Side-chain changes in a nanobody directed at a phage XkdN-like protein

The target is a phage XkdN-like protein from Eubacteriales. Its sequence, which may represent a single domain, is: MNLAEKLIRIDKEKVKEKETKKIHSKKLSKLLGEPTEITIQELSGKTVNDITQMIFDKKGNRDMSRLYEQNLMCCVEGVVEPNLKDSQLMEHFGAATPKDLAAILFGVESGAIASEISALSGFSGSEEDEIKN

The site is largely helical, with adjoining loops that supply two phenylalanines and an arginine. The binder is a 118-residue nanobody with the starting sequence: QVQLVESGGGLVQAGGSLRLSCVVSGSISRLYIVGWYRQAPGKQRELVAAINIFGTTNYVDSVKGRFTISKDNAKKTVYLQMNSLKPEDTADYFCNLLRGLFGEKEVWGQGTQVTVSS

Co-folded model of the target and the binder:
């Protein structure tokens, strides 16, 4: 049976399932006073591309000061639990947007979380170098 | 250990064309942006065009419609096709590789000179 024949046999809804992973959050663990995990999910290529393009300003120039904002948006799209789009959670913390809430909850840890989301999505850096070692 | 090797620069008359090549040697990142930058004497280095792993391109306004960035993944090469060249395009052209979602690793090539005579 060839690959196309195998693919036709799967439930078409299965292709929409996103891989998820639980990771430790150092900041949330300190805030809650107990070991705390968050749940992250893989992102589509389109979502990763959109986030990657945030580094360019309106005139097309590269602006490296936007790296923190990229990390926050990666968390907005890639963190499933806690739900950063939950209106009650945003209201409690005084966040105007999901990105604001990500900044409040994760701060600079957003970089490590974004790295985990990127890896889960198949977009880790220098994978070839890491594999060789 | 990633290296960038540019080629294709030279002297050309206004209205002419050149194609720059940037060959990426060494380990390839799964997520990258390759850009062409230029620096004219006495000016700051500026982005000209960029292309990412998905094929999404970015151009500065001054080159839109005249320059085209493209890539050949099999050859690990990024091209800048420069048409309708103007004396204002005279500069050193540099290839740049930005790796990772966060741009944490950056590599520059040595540059190639483009001179457009009137």
């Amino acid at each position: 049976m060839n690959l196309a024949e195998k693919l036709i046999r799967i439930d078409k809804e299965k292709v929409k399932e996103k891989e998820t992973k639980k990771i430790h959050s150092k900041k949330l663990s300190k805030l809650l006073g107990e070991p705390t995990e968050i749940t992250i999910q893989e992102l589509s290529g389109k979502t990763v591309n959109d986030i990657t393009q945030m580094i360019f300003d309106k005139k097309g120039n590269r602006d490296m000061s936007r790296l923190y904002e990229q990390n926050l948006m990666c968390c907005v799209e890639g963190v499933v639990e806690p739900n950063l789009k939950d209106s009650q959670l945003m209201e409690h913390f005084g966040a105007a947007t999901p990105k604001d809430l990500a900044a409040i909850l994760f701060g600079v840890e957003s970089g490590a979380i974004a790295s985990e989301i990127s890896a889960l999505s198949g977009f880790s850096g220098s994978e070839e170098d890491e594999i060789k070692n | 250990q990633v290296q960038l090797v540019e080629s294709g620069g030279g002297l050309v008359q206004a209205g002419g064309s050149l194609r720059l090549s940037c060959v990426v040697s060494g380990s390839i990142s799964r997520l990258y942006i390759v850009g062409w930058y230029r620096q004219a004497p006495g000016k700051q280095r500026e982005l000209v065009a960029a292309i990412n792993i998905f094929g999404t391109t970015n151009y500065v306004d001054s080159v839109k419609g005249r320059f085209t960035i493209s890539k050949d993944n099999a050859k690990k090469t990024v091209y800048l096709q420069m048409n309708s060249l103007k004396p204002e395009d005279t500069a050193d052209y540099f290839c740049n590789l930005l790796r990772g979602l966060f741009g944490e690793k950056e590599v520059w090539g040595q540059g190639t000179q483009v001179t457009v005579s009137s």

Residues are numbered sequentially along each chain, not by an antibody scheme. All structures and effects on binding are computed rather than measured, and may be mistaken.

At the start, binder Ile33, Leu47 and Ala50 surround target Phe56, while binder Leu31 and Phe54 lie against target Val48 and Phe123. Target Arg62 forms hydrogen bonds with binder Tyr37 and Asn96 and a salt bridge with Glu106. Each round modifies the running best, initially this design.

Round 1 tests I33F in CDR1: a worse binder, by prediction. Binder Ile33 rests against target Phe56, whereas the variant cannot be placed reliably on the target. A rigid ring may be too bulky here, though there are no new contacts to confirm this. Ile33 stays.

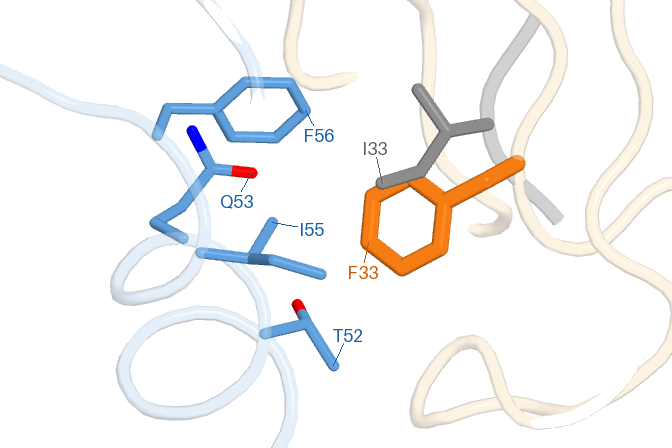
The I33F change, with the old side chain in gray, the new one in orange, and target Thr52, Gln53, Ile55 and Phe56 in blue. Throughout, dashed lines are the polar contacts of just the one model drawn; only those that persist from model to model count as bonds in the text.

In round 2, grafting T56H onto the running best loosens its predicted grip on the target. Binder Thr56, in CDR2, hydrogen-bonds to target Asn49 and touches Gln53. The variant has no dependable binding geometry, perhaps because an imidazole cannot reproduce the short reach of the threonine hydroxyl. The change is dropped.

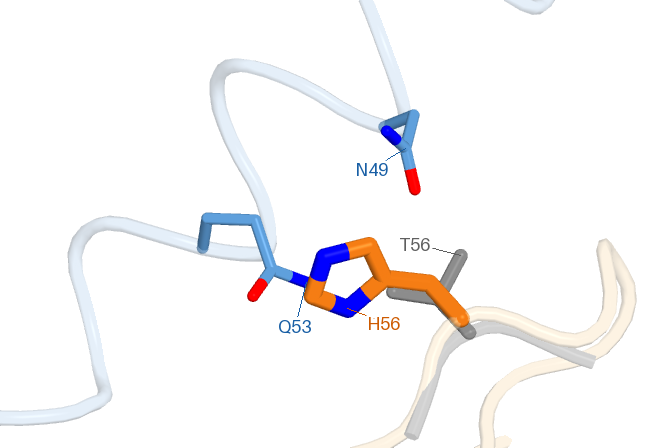
The T56H change beside target Asn49 and Gln53.

The N58W variant of round 3 is predicted to bind better and becomes the running best. In CDR2, Asn58 hydrogen-bonds to target Gln53 and touches Phe56; the tryptophan instead lies against Gln53. The binder shifts, bringing its Leu47 to target Gly60 and its Leu101 to Val48 and Ile51, while Tyr37 and Asn96 lose their bonds to target Arg62. Added nonpolar packing may outweigh the lost hydrogen bonds.

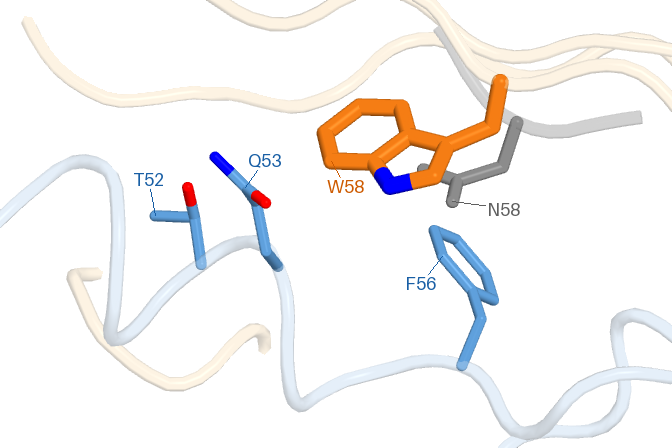
The N58W change with target Thr52, Gln53 and Phe56.

In round 4, the complex with the G103W variant is modelled as far less tight than that of the running best. Gly103, in CDR3, bonds to target Arg62 through its backbone, and with tryptophan no credible pose emerges. The loop in its present sequence may lack room for an indole. The change is not kept.

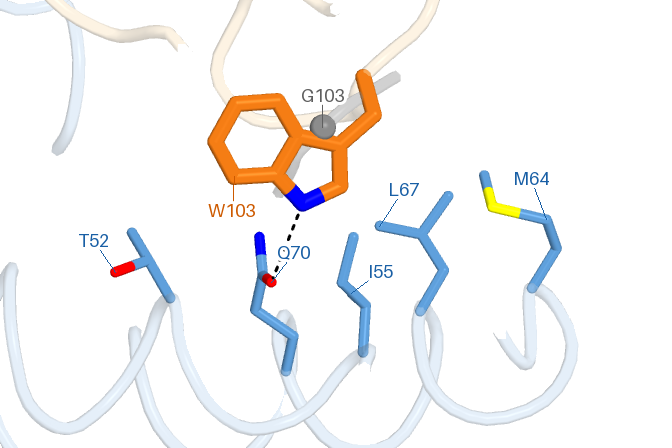
The G103W change among target Thr52, Ile55, Met64, Leu67 and Gln70.

Round 5 tests L101M+F102N+G103W, and one would expect this variant to bind far more tightly than the running best. Leu101 contacts target Val48, Ile51 and Ser118, whereas Met101 reaches Thr52, Cys74, Ala114, Ser115 and Ser118 and bonds through its backbone to Gln70. Phe102 lies against target Ile51, Leu67, Gln70, Cys74 and Ala114; Asn102 instead hydrogen-bonds to Asn71, Ser115 and the backbone of Gly111. Trp103 gives up the glycine's bond to target Arg62, covers Thr52, Ile55 and Met64, and bonds to Gln70.

The binder also moves, restoring the bonds from its Tyr37 and Asn96 to target Arg62. Since G103W alone is unfavorable, the neighboring changes plausibly make room for the indole, although this round cannot apportion credit. All three are carried forward.

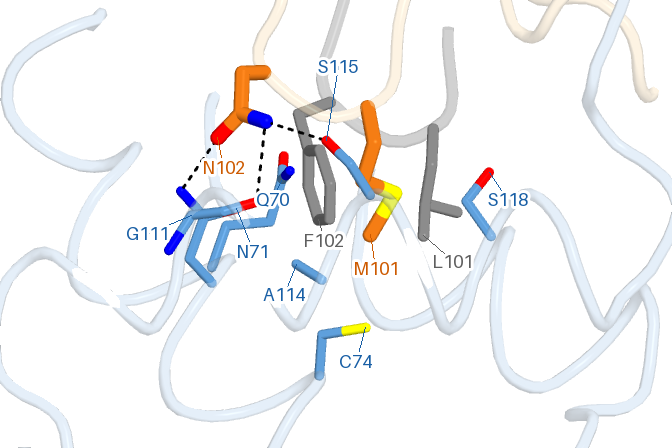
The L101M and F102N changes with target Gln70, Asn71, Cys74, Gly111, Ala114, Ser115 and Ser118.

Round 6 tests L31M in CDR1: a far worse binder, as computed. Leu31 contacts target Phe123, and the variant finds no well-defined position on the target. Branched leucine may provide a shape that the more flexible methionine does not, despite their similar hydrophobicity. Leu31 is retained.

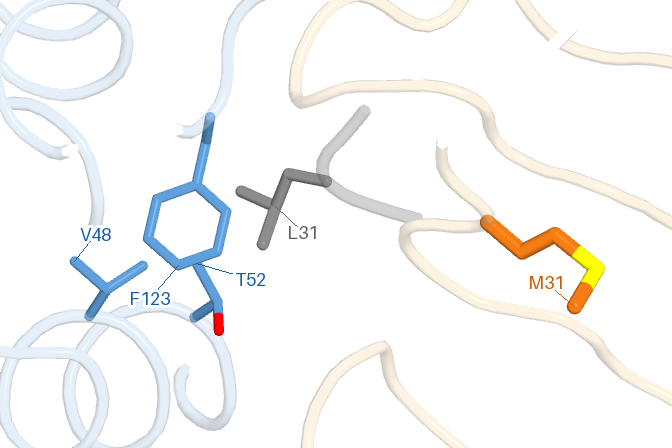
The L31M variant laid onto the earlier design's pose, with target Val48, Thr52 and Phe123.

In round 7, adding I53N to the running best improves its predicted grip, and the change is adopted. Both side chains at this CDR2 position only graze target Phe123, and binder Ser27 loses a contact with target Glu130. These contacts do not explain the gain.

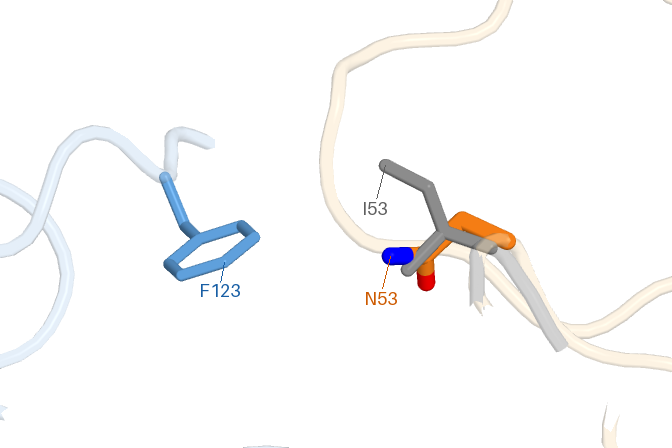
The I53N change near target Phe123.

The R30H variant of round 8 is predicted to bind far worse. Arg30, in CDR1, lies against target Phe123 and Ile131 and hydrogen-bonds to the backbone of Asp129; histidine keeps only Phe123. The binder repositions, losing the bonds from its Tyr37 to target Arg62 and its Asn52 to target Asn49. Arginine's reach appears to help anchor this edge of the interface, and it stays.

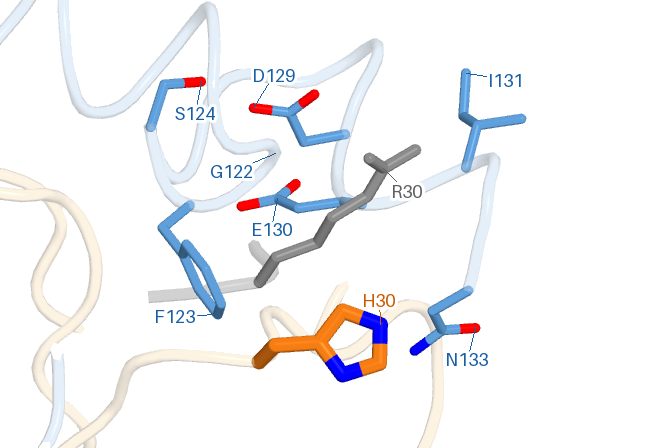
The R30H change with nearby target residues, including Phe123, Asp129 and Ile131.

In round 9, the complex with the N102Y variant is computed to be much weaker than that of the running best. No trustworthy pose is obtained. A large phenol ring probably cannot fit where the small amide of Asn102 bonds to target Asn71, Ser115 and Gly111. The change is discarded.

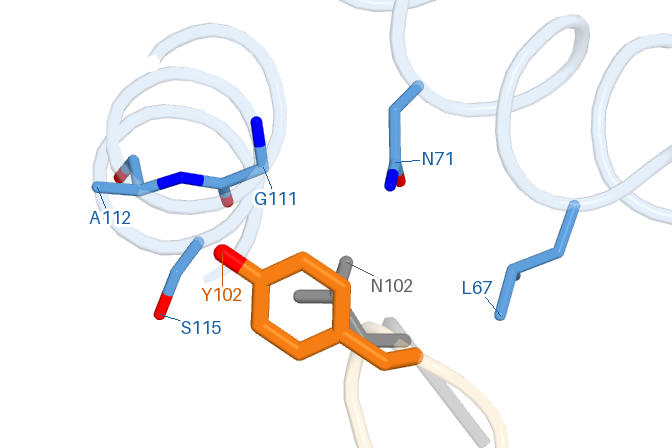
The N102Y change with target Leu67, Asn71, Gly111, Ala112 and Ser115.

One would expect the S29R variant of round 10 to bind about as tightly as the running best. Ser29, in CDR1, only brushes target Ser124 and Gly125. Arginine settles against Gly125, while binder Met101 loses contact with target Ser115. The position seems to contribute little with either residue, and serine remains.

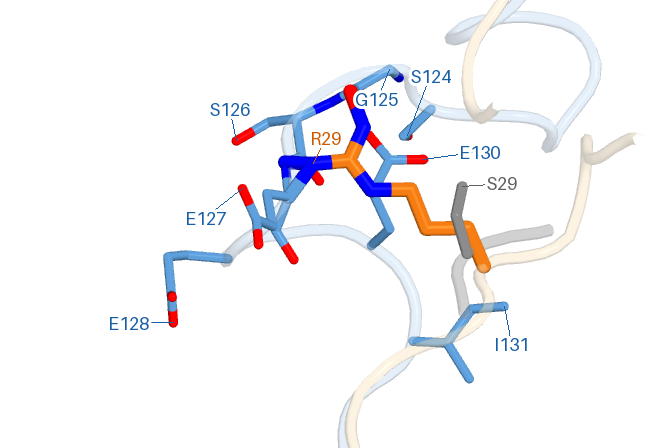
The S29R change beside target residues including Ser124, Gly125, Glu127 and Glu128.

Round 11 tests the reversion W103G: a far worse binder, by prediction. Glycine merely skims target Arg62 and Met64, giving up the indole's packing against Thr52, Ile55 and Met64 and its bond to Gln70. The binder shifts, and its Asn52 and Thr56 both lose their bonds to target Asn49. This isolates Trp103 as important in the remodelled loop, in contrast to round 4, and it is kept.

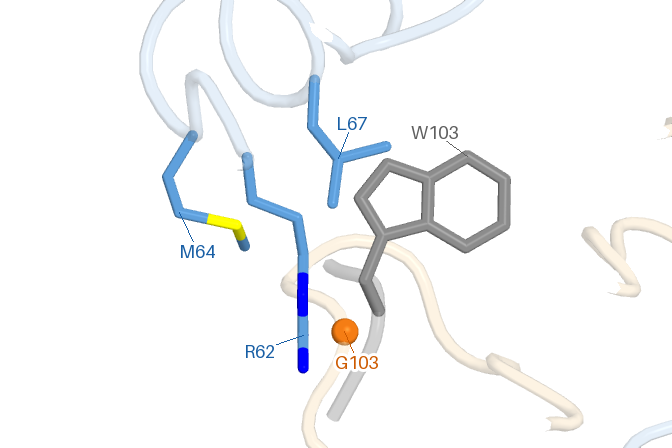
The W103G change, with the old binder laid onto the new pose, near target Arg62, Met64 and Leu67.

In round 12, grafting the reversion N102F onto the running best greatly loosens its modelled grip. Phenylalanine still touches target Asn71, Gly111 and Ser115 but makes none of the asparagine's hydrogen bonds, and binder Met101 loses Ser115. Together with round 9, this suggests that the polar patch needs a compact hydrogen-bonding partner. Asn102 stays.

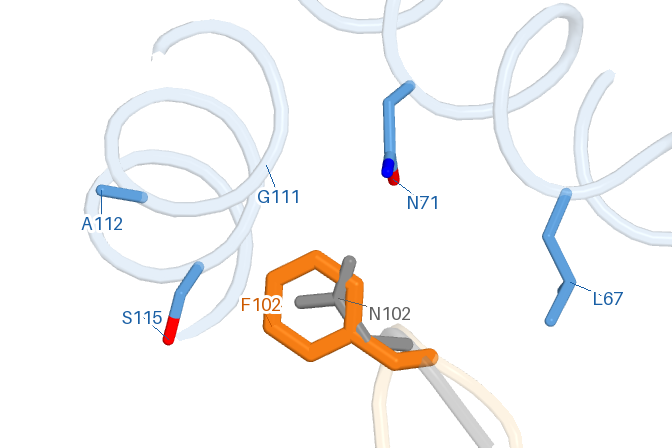
The N102F change with target Leu67, Asn71, Gly111, Ala112 and Ser115.

The G100L variant of round 13 is expected to bind far worse. Gly100, in CDR3, has no consistent contact with the target, and leucine gains one with Thr52. However, the binder moves, and its Met101 loses the backbone bond to target Gln70 along with its packing against Ser115 and Ser118. Glycine, which is retained, probably permits the loop shape that seats its neighbor.

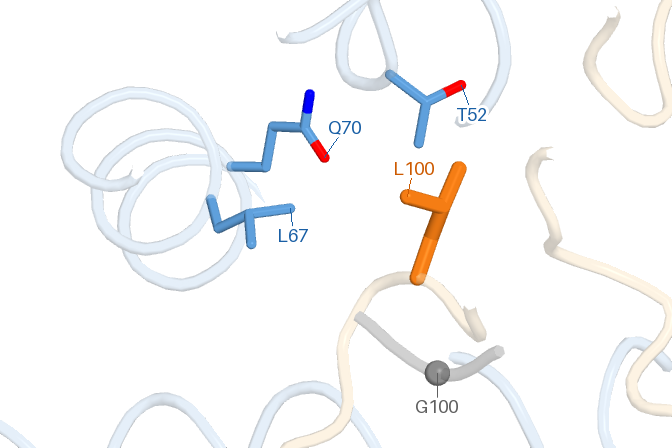
The G100L change, with the old binder laid onto the new pose, near target Thr52, Leu67 and Gln70.

In round 14, the complex with the W58L+M101N+W103L variant is predicted to be far less tight than that of the running best, and its geometry is uncertain. The changes remove Trp58, by now against target Gln53 and Phe56, together with the two CDR3 side chains that cover Thr52 and nearby helical surface. Lost packing is a plausible cause, but no single change can be blamed. None is kept.

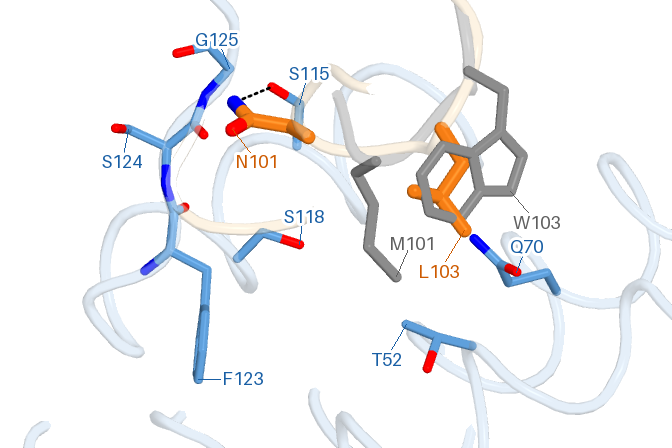
The M101N and W103L changes with target residues including Thr52, Gln70, Ser115 and Ser118.

One would expect the L31Y variant of round 15 to bind much more weakly than the running best. Where leucine sits against target Phe123, tyrosine makes only glancing contact with Val48 and Phe123. The binder is displaced, and its Asn52 and Thr56 no longer bond to target Asn49. As with methionine, a longer side chain seems poorly suited to this spot, and Leu31 stays.

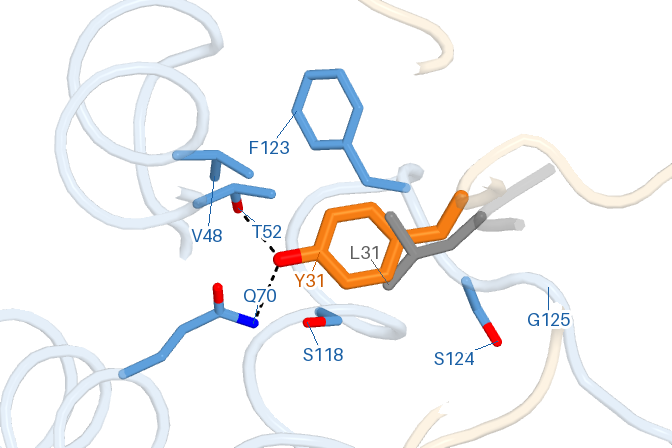
The L31Y change with target residues including Val48, Thr52 and Phe123.

Round 16 tests L98Y in CDR3: a far worse binder, as modelled. Tyrosine keeps the leucine's contact with target Arg62 and adds a hydrogen bond to it, but binder Asn96 loses its own bond to that arginine. Binder Met101 also parts from target Thr52, and Trp103 from Met64. The new bond apparently comes at the expense of the surrounding loop, and the change is dropped.

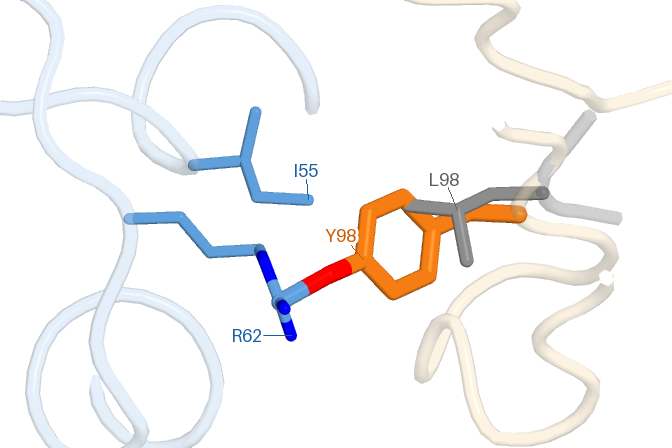
The L98Y change beside target Ile55 and Arg62.

In round 17, introducing W58H into the running best improves its predicted grip, and the variant takes its place. Tryptophan contacts target Gln53 and Phe56, whereas histidine contacts only Phe56, and binder Leu47 gains a contact with target Arg62. The compact ring may fit against Phe56 while letting the adjacent framework settle closer.

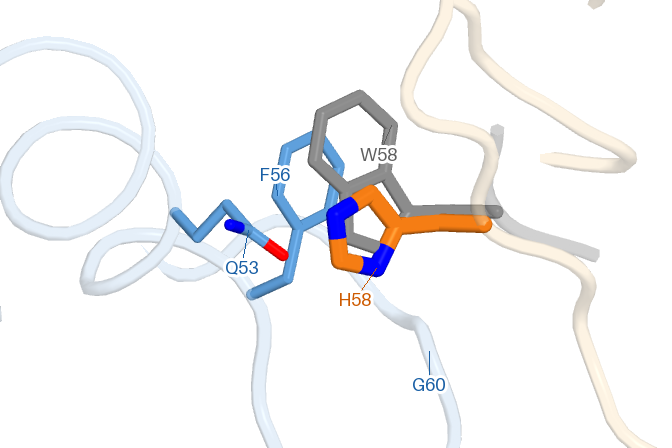
The W58H change with target Gln53, Phe56 and Gly60.

The H58Y variant of round 18 is predicted to bind far worse, so His58 remains. Tyrosine lies against target Gly60 instead of Phe56. Binder Leu31 gains target Thr52, but Leu47, Thr56 and Met101 lose contacts with target Arg62, Gln53 and Ser115, respectively. Because the larger tryptophan improves on asparagine here, ring shape and placement are a likelier explanation than size alone.

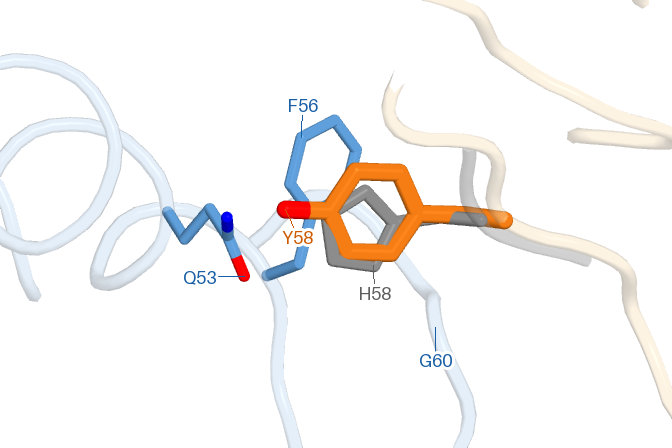
The H58Y change with target Gln53, Phe56 and Gly60.

The best design overall is that of round 17, which carries I53N+N58H+L101M+F102N+G103W. It has a confidently modelled interface and is predicted to bind far better than the start. Its sequence is: QVQLVESGGGLVQAGGSLRLSCVVSGSISRLYIVGWYRQAPGKQRELVAAINNFGTTHYVDSVKGRFTISKDNAKKTVYLQMNSLKPEDTADYFCNLLRGMNWEKEVWGQGTQVTVSS

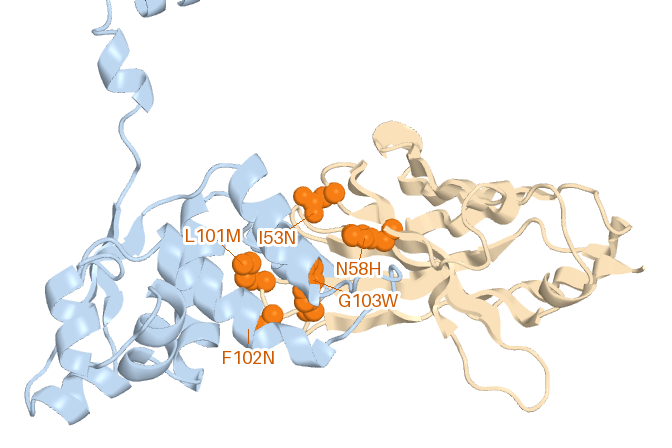
The whole final complex, with the target in pale blue, the binder in pale orange, and side chains that differ from the start as orange spheres.

The predictions favor a CDR3 that combines nonpolar packing with well-placed hydrogen bonds. Binder Trp103 covers target Thr52, Ile55 and Met64 and bonds to Gln70, while the small amide of Asn102 serves target Asn71, Ser115 and Gly111. Met101 packs broadly beside them, although its contribution is never isolated. These three are best treated as a unit, supported by glycine at 100 and leucine at 98.

Elsewhere on the binder, the predictions favor histidine at 58 and isoleucine at 33 against target Phe56, arginine at 30 and leucine at 31 against target Phe123, and threonine at 56 for the bond to target Asn49. Asparagine is preferred at 53 for reasons that are unclear. Binder Tyr37, Asn96 and Glu106 hold target Arg62, and Asn52 and Phe54 engage the helix around Asn49, but none of these is varied. The predictions disfavor aromatic replacements at 30, 31, 33, 56, 98 and 102, methionine at 31, tyrosine at 58 and leucine at 100. At this site, a new contact is worth judging by what it displaces across the rest of the interface.